# Mutating a helical minibinder against an AAA family ATPase

The target, an AAA family ATPase from unclassified Caldilineaceae (possibly just one domain of it): MQHPLIKVVGVSAAGKSTLVATLEQLGMRARCTGQEHSYVKDMWRRLHPPDILIYLHADLGTQLSRRPWGRYTEAGHREELARLAHALAHADLVIETSPMTKQEVVQTVRRFLDDRHTSNIRCASQG

The starting minibinder, 65 residues long: SLGNLSPEDRAKVLDLLRDMAHQTKYYYERAKRASGEKRREIINDFIEVMKIILEIIEKIIRRGQ

A model of the two together, with the target as the first chain:
Amino acid sequence: MQHPLIKVVGVSAAGKSTLVATLEQLGMRARCTGQEHSYVKDMWRRLHPPDILIYLHADLGTQLSRRPWGRYTEAGHREELARLAHALAHADLVIETSPMTKQEVVQTVRRFLDDRHTSNIRCASQG
Amino acid sequence: SLGNLSPEDRAKVLDLLRDMAHQTKYYYERAKRASGEKRREIINDFIEVMKIILEIIEKIIRRGQ
């Protein structure tokens, strides 16, 4: 039986790769993509269109704290947000990761996925 | 031919060429940190992203003819 594909998008240093790796360890199908680097507004769905889109945000200060070598700037941050606008409008879950630990982000995603599954079961049983 | 493109379409083509450069750096850094099947997956995704961008560029160029 095929698992739904989860795709993770967001600004640089928002924790996309970490979240994908964790979801894969839990047995889920997850990928990330470079939408924040793409001038193709909907690249996120052109390759491996997902069943569930998760959007991770981090403010500039957090980008710099997490990846000091990245030398992120206000202008660069705005460019990434512009490239992500289409994905944000289509996201099933948006997480502001700046005040969160990696564990809290994973917990938020797991609760979202559990609630989505439980809602589907509840709606069907209430008929 | 690029000479037939509107200034807007030329700007779009230039942005798409910059996209290819950005994507190359992004996938290169990810592939460096990966190995085995994951690395192959990353490289295959890179190839597909390049194909998507090139197809869009070609479509723009064709409509300028």

The site centred on the target's stretch from Arg31 to His48. Binder helix 1 followed a target loop, with Asp15, Asp19, Gln23 and Tyr26 spread along target residues Thr33 to Val40. On binder helix 2, Glu48, Val49, Ile52, Ile53 and Ile56 covered a largely hydrophobic patch formed by target Val40, Met43, Arg46 and Leu47. Binder Lys38 made a salt bridge with target Glu24, while binder Glu41 and Asp45 both paired with target Arg31.

Every structure and every effect on binding described here was computed, not measured. Mutations always refer to the binder, and "the parent sequence" means the best design going into a round.

## Round 1: H22E and Y26E

The H22E/Y26E variant was expected to bind more weakly than the parent sequence. Binder Tyr26 had rested against target Thr33, Gly34 and His37, whereas glutamate only grazed His37. Binder position 22 lost its already marginal contacts, and a new hydrogen bond from binder Arg18 to target Tyr39 did not compensate. Losing the tyrosine ring plausibly hurt, but the two mutations were not separated.

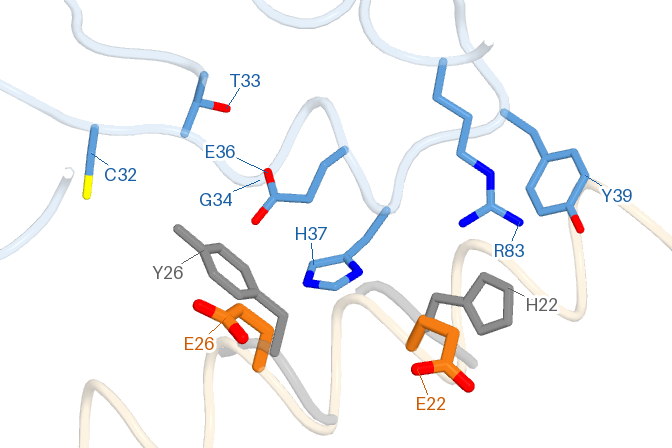
Y26E and H22E, with old side chains in gray, new ones in orange, and target residues including Thr33, Gly34 and His37 in blue. Each close-up shows one of several predicted models, with close polar atoms joined by dashes; a bond that most other predictions lack is treated as absent in the text.

## Round 2: Y27L and D45W

With Y27L and D45W in place, the binder was predicted to hold the target far more loosely. Binder Tyr27 had only brushed target Thr33, but binder Asp45 had made a salt bridge to target Arg31 and a hydrogen bond to target His48. A bulky, neutral tryptophan cannot replace that charge pair. This remained an inference, since the variant could not be placed reliably on the target.

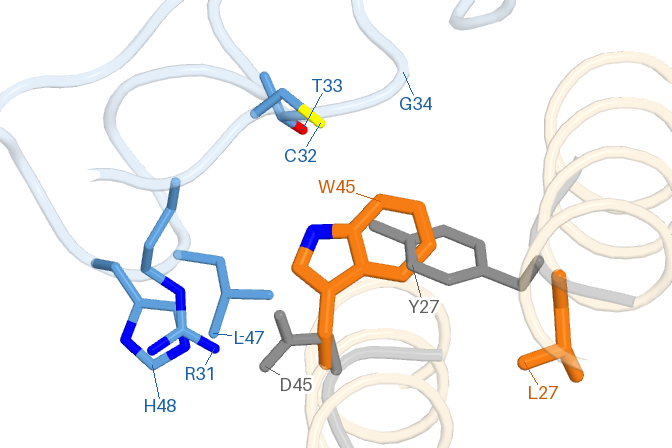
D45W and Y27L laid onto the earlier design's pose, near target Arg31, Thr33, Leu47 and His48.

## Round 3: R18H and D45S

For R18H with D45S, computed binding deteriorated sharply versus the parent sequence, and no trustworthy binding arrangement emerged. Binder Arg18 had hardly reached target Tyr39, so the likelier cause was binder Ser45, which had no negative charge to offer target Arg31.

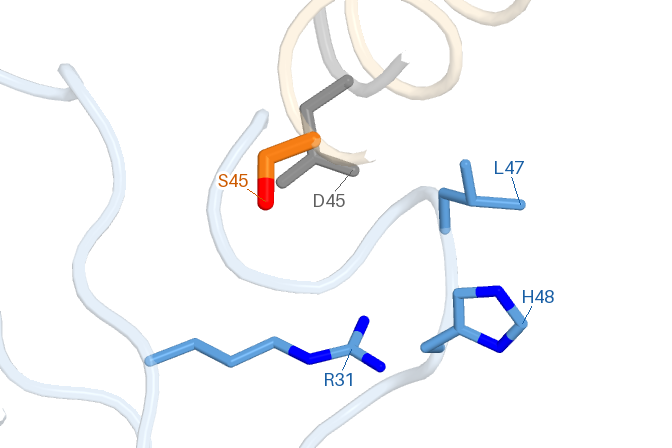
D45S beside target Arg31, Leu47 and His48.

## Round 4: I52W

According to the prediction, I52W made the binder much worse at holding the target. Binder Ile52 had sat against target Met43 and Arg46. Tryptophan is also hydrophobic, but its broad, rigid ring may not have fitted there. The modelled complex was too uncertain to show an actual clash.

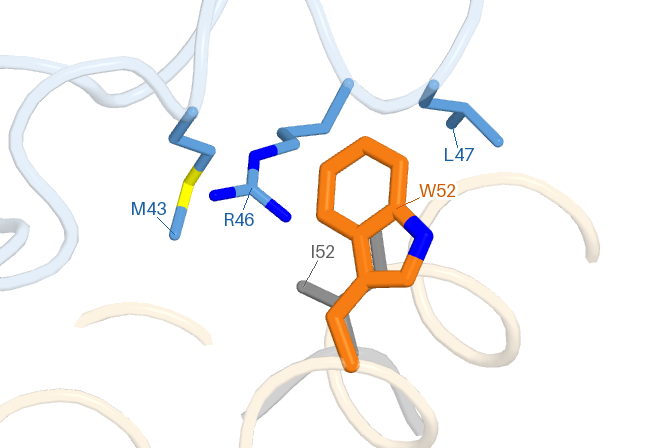
I52W with target Met43, Arg46 and Leu47.

## Round 5: D19N and Q23M

The affinity prediction for D19N with Q23M was an improvement over the parent sequence, and both were carried forward. Binder Asp19 had hydrogen-bonded to target Ser38 and the backbone of Tyr39 and Val40. Asparagine instead bonded to the backbone of target His37 and Tyr39. Unlike a carboxylate, its amide can donate as well as accept hydrogen bonds, which may suit an exposed loop.

Meanwhile, binder position 23 traded a hydrogen bond to the backbone of target Gly34 for methionine packing against target His37 and Ser38. Either mutation, or both, could have produced the gain.

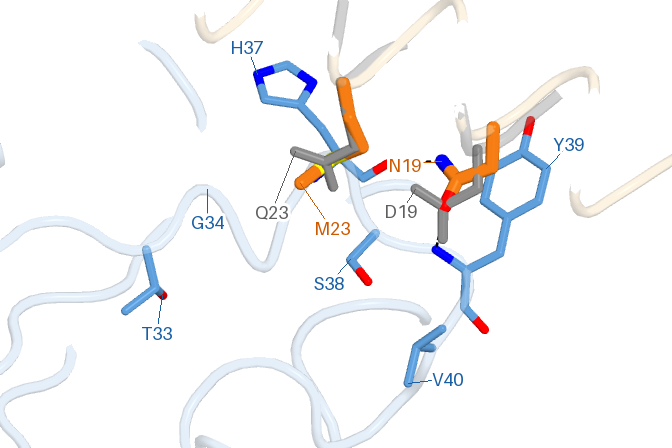
D19N and Q23M along target Gly34, His37, Ser38, Tyr39 and Val40.

## Round 6: V49M

The V49M variant was predicted to show much weaker binding than the parent sequence. Binder Val49 had contacted target Met43, but methionine met target Leu47 instead, and the whole binder shifted. New contacts formed with target Tyr39 and Arg83, while binder Asn19 lost both backbone hydrogen bonds. In this background, the longer side chain apparently could not be accommodated without disturbing helix 1.

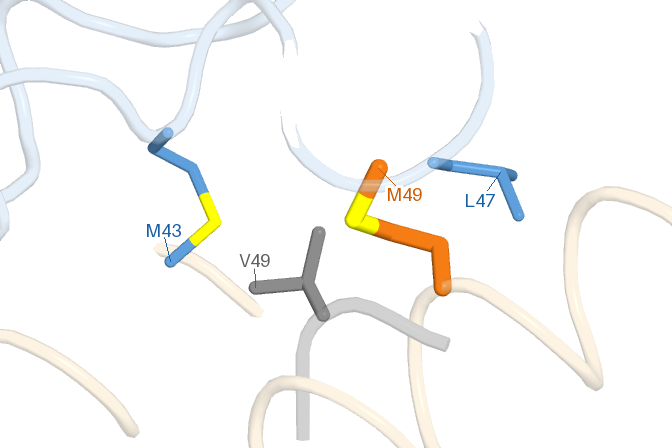
V49M with target Met43 and Leu47.

## Round 7: M23D and Y26E

Once M23D and Y26E were introduced, the modelled grip on the target became far looser. Binder Met23 and Tyr26 had together covered target Gly34, His37 and Ser38, and neither acidic replacement kept a stable contact. Binder Asn19 also lost its bond to target His37, and binder Val49 left target Met43. Carboxylates are costly to remove from water, and this part of the loop probably offered little in return.

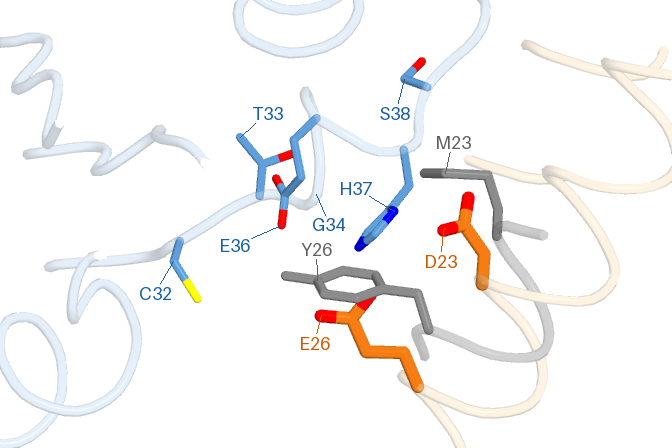
Y26E and M23D near target Thr33, Gly34, Glu36, His37 and Ser38.

## Round 8: E48V

With E48V, predicted binding deteriorated versus the parent sequence. Both side chains leaned on target Leu47, so the contacts did not explain the decline. Valine's lower preference for helices is one possible reason.

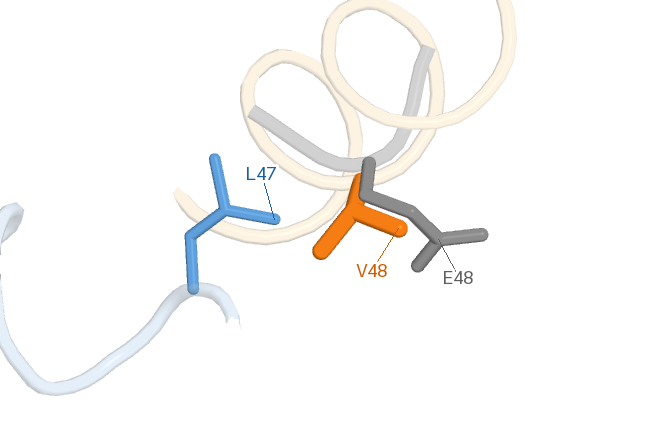
E48V next to target Leu47.

## Round 9: Y26K

By the calculation, Y26K left the binder worse at holding the target. Lysine still lay against target His37, but lost the packing and backbone hydrogen bond that tyrosine had made with target Gly34. This single mutation suggested that a broad ring covered the loop better than a flexible, charged chain.

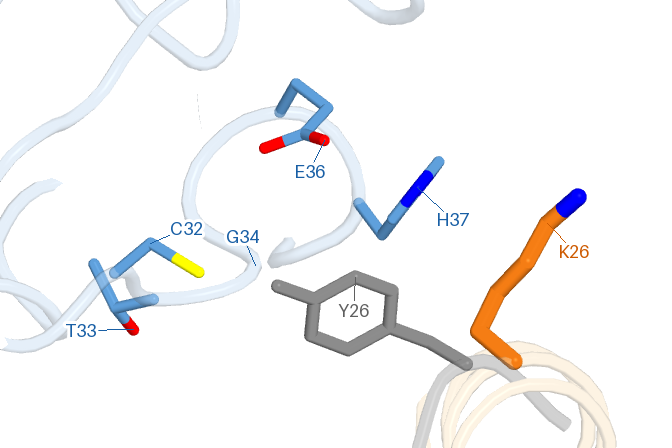
Y26K facing target Thr33, Gly34, Glu36 and His37.

## Round 10: I53Y

Predicted affinity for I53Y rose above that of the parent sequence, and the mutation was kept. In the parent sequence, binder Ile53 only skimmed target Val40 and Met43. Tyrosine packed against both and hydrogen-bonded to target Ser38. Its ring and hydroxyl seemed well matched to a spot where the hydrophobic patch met the polar loop.

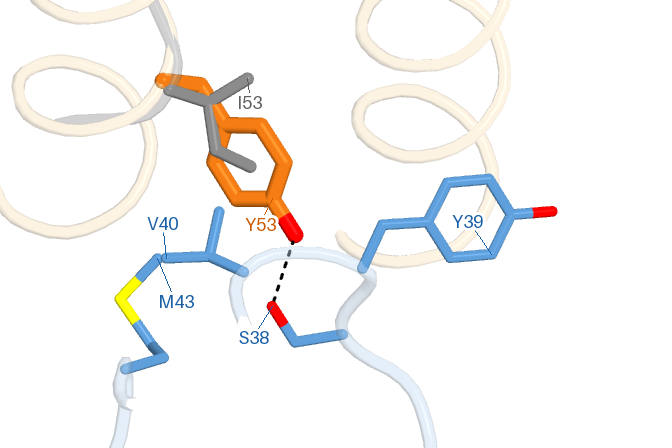
I53Y among target Ser38, Tyr39, Val40 and Met43.

## Round 11: D45E

The D45E variant was expected to bind less strongly than the parent sequence. Although it kept the negative charge, binder Glu45 lost the salt bridge to target Arg31 and the hydrogen bond to target His48. Binder His22 and Tyr26 each lost a loop contact too. One extra methylene probably put the carboxylate out of position, so reach appeared to matter along with charge.

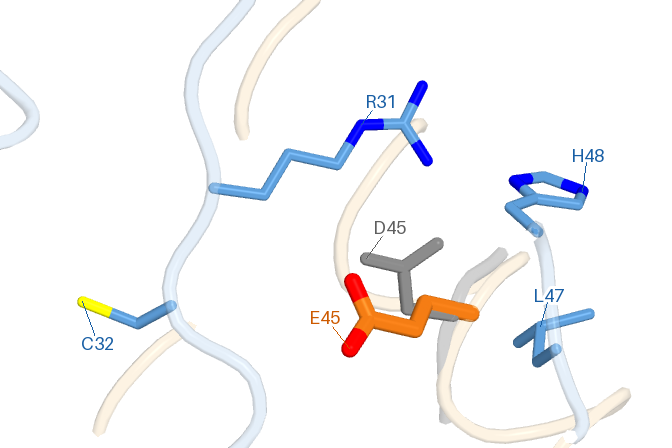
D45E with target Arg31, Cys32, Leu47 and His48.

## Round 12: D15I and D45S

Carrying D15I and D45S, the binder was computed to bind far more loosely. Binder Ile15 lay against target Tyr39 just as aspartate had, whereas binder Ser45 gave up target Arg31 and His48 and scarcely reached Leu47. The contacts pointed to D45S, although a cost from D15I could not be excluded.

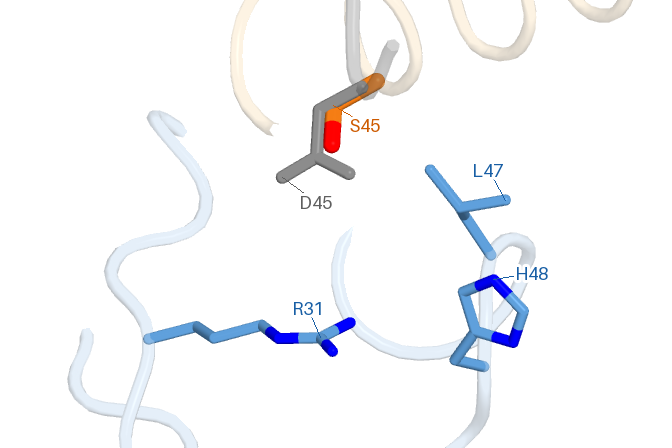
D45S shown with target Arg31, Leu47 and His48.

## Round 13: E41Q

With E41Q, modelled binding held roughly steady, and the parent sequence stayed as it was. Binder Glu41 had formed a salt bridge with target Arg31 but also sat close to the negatively charged target Glu24. Glutamine kept the packing on Arg31 while removing both the attraction and the repulsion, which may have cancelled out.

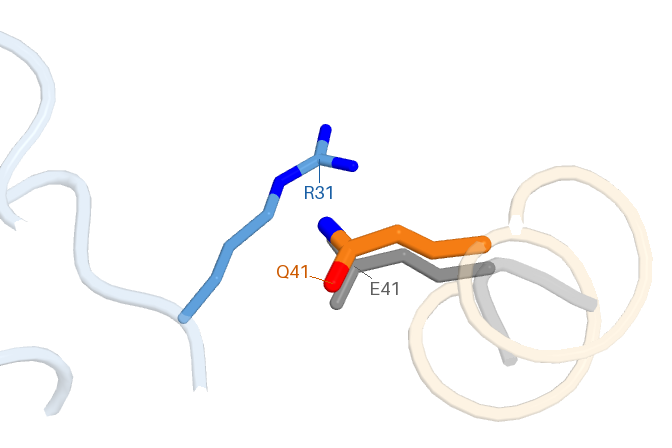
E41Q beside target Arg31.

## Round 14: E41Q and V49M

According to the prediction, E41Q with V49M made the binder better at holding the target, and both entered the parent sequence. Binder Gln41 stayed against target Arg31, while binder Met49 spanned target Thr33, Met43 and Leu47, where valine had reached only Met43. Binder Tyr27 and Arg30 gained hydrogen bonds to the backbone of target Thr33 and Cys32, respectively. In exchange, binder Tyr26 lost its bond to target Gly34, and binder Asp45 and Glu48 came off target Leu47.

E41Q alone had been neutral, and V49M had been very costly in round 6, before Tyr53 was present. Methionine's value therefore seemed to depend on its surroundings, whether through binder Tyr53, Gln41 or both.

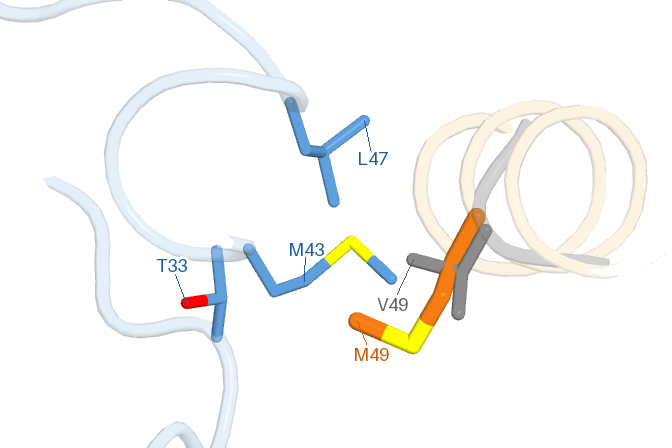
V49M among target Thr33, Met43 and Leu47.

## Round 15: D45A and I52T

The affinity estimate for D45A with I52T was a steep decline from the parent sequence. Binder Ala45 touched target Cys32 in place of the polar links to Arg31 and His48. Binder Thr52 kept target Met43 and Arg46 but lost Leu47. The binder also shifted, bringing its Arg30 near target Arg67 and its Glu37 near target Glu24. These like-charge pairs may have added to the cost of trimming two interface side chains.

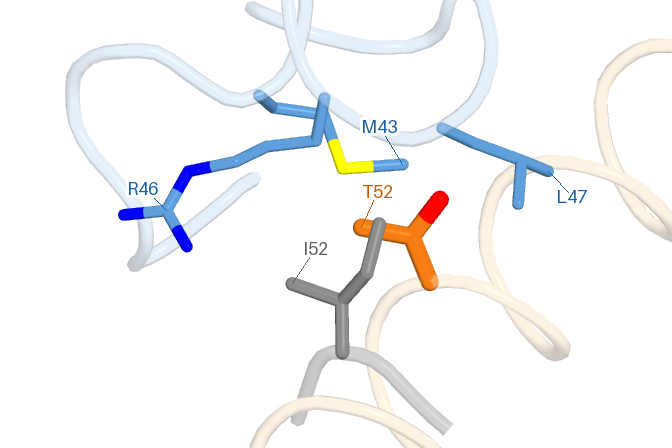
I52T with target Met43, Arg46 and Leu47.

## Round 16: L16I and D45T

The L16I/D45T variant was predicted to bind far more weakly than the parent sequence. Binder position 16 lost only a glancing contact with target Val40. Binder Thr45, however, made neither the salt bridge to target Arg31 nor the hydrogen bond to target His48, and binder Tyr27, Arg30 and Met49 each lost a contact. Removing the aspartate was again the likelier cause.

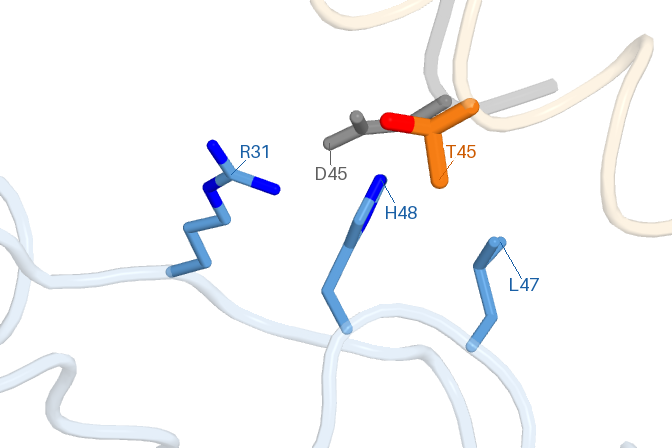
D45T near target Arg31, Leu47 and His48.

## Round 17: Q41S and I56V

Once Q41S and I56V were made, the binder was expected to hold the target more loosely. Binder Ser41 fell almost out of reach of target Arg31, as did binder Val56 with target Val40. Both shorter side chains gave up packing, so either could have accounted for the decline.

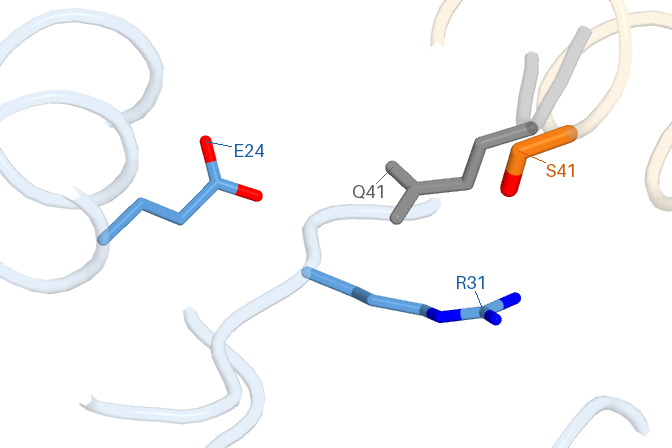
Q41S with target Glu24 and Arg31.

## Round 18: I52F

With I52F, computed binding deteriorated greatly versus the parent sequence. Phenylalanine still contacted target Met43, Arg46 and Leu47, but the binder moved. Its Asn19 lost hold of target Tyr39 and its Met23 left target His37, losses that new contacts from binder Lys12, Asp15 and Leu16 did not offset. The ring may have levered helix 1 out of position, consistent with the poor result for tryptophan here.

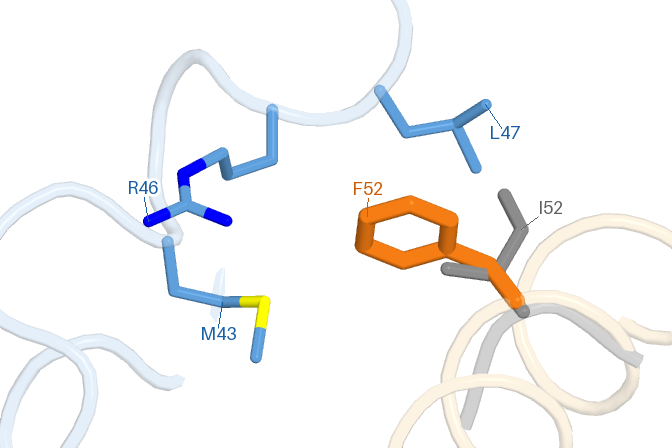
I52F with the old binder laid onto the new pose, beside target Met43, Arg46 and Leu47.

## The resulting design

The best design came from round 14 and carried D19N, Q23M, E41Q, V49M and I53Y. It was predicted to bind far better than the starting minibinder, and its interface was modelled with confidence.

Its sequence: SLGNLSPEDRAKVLDLLRNMAHMTKYYYERAKRASGEKRRQIINDFIEMMKIYLEIIEKIIRRGQ

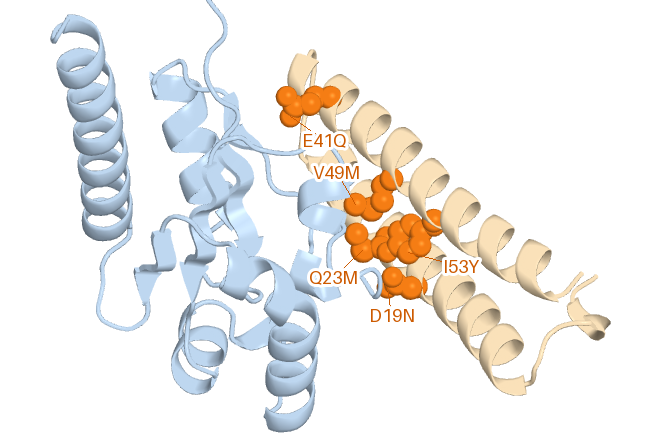
The whole final complex, with the target in pale blue, the binder in pale orange, and side chains that differ from the start as orange spheres.

## What this target wants from a binder

The predictions most consistently favored aspartate at binder position 45, linking target Arg31 and His48. Every variant that replaced it fared worse, although only glutamate was tested alone. Binder position 41 did not need a charge, as glutamine served about as well as glutamate against target Arg31. The salt bridge from binder Lys38 to target Glu24 persisted but was never probed.

Along the target loop, they favored backbone hydrogen bonds and uncharged packing: the binder's Asn19 and Met23 as a pair, and an aromatic Tyr26, with Tyr27 and Arg30 adding backbone bonds. Variants with a charge at binder position 26, with or without one at 23, all lost ground.

On the hydrophobic patch around target Met43, they favored a close fit over sheer bulk. That meant isoleucine rather than a large aromatic at binder position 52, tyrosine at 53 to reach target Ser38, and probably the full length of isoleucine at binder position 56. Methionine at binder position 49 was favored only in the design that also had Tyr53 and Gln41. The bulk to avoid was any that added to helix 2 at the price of pulling helix 1 out of its hydrogen bonds with the target loop.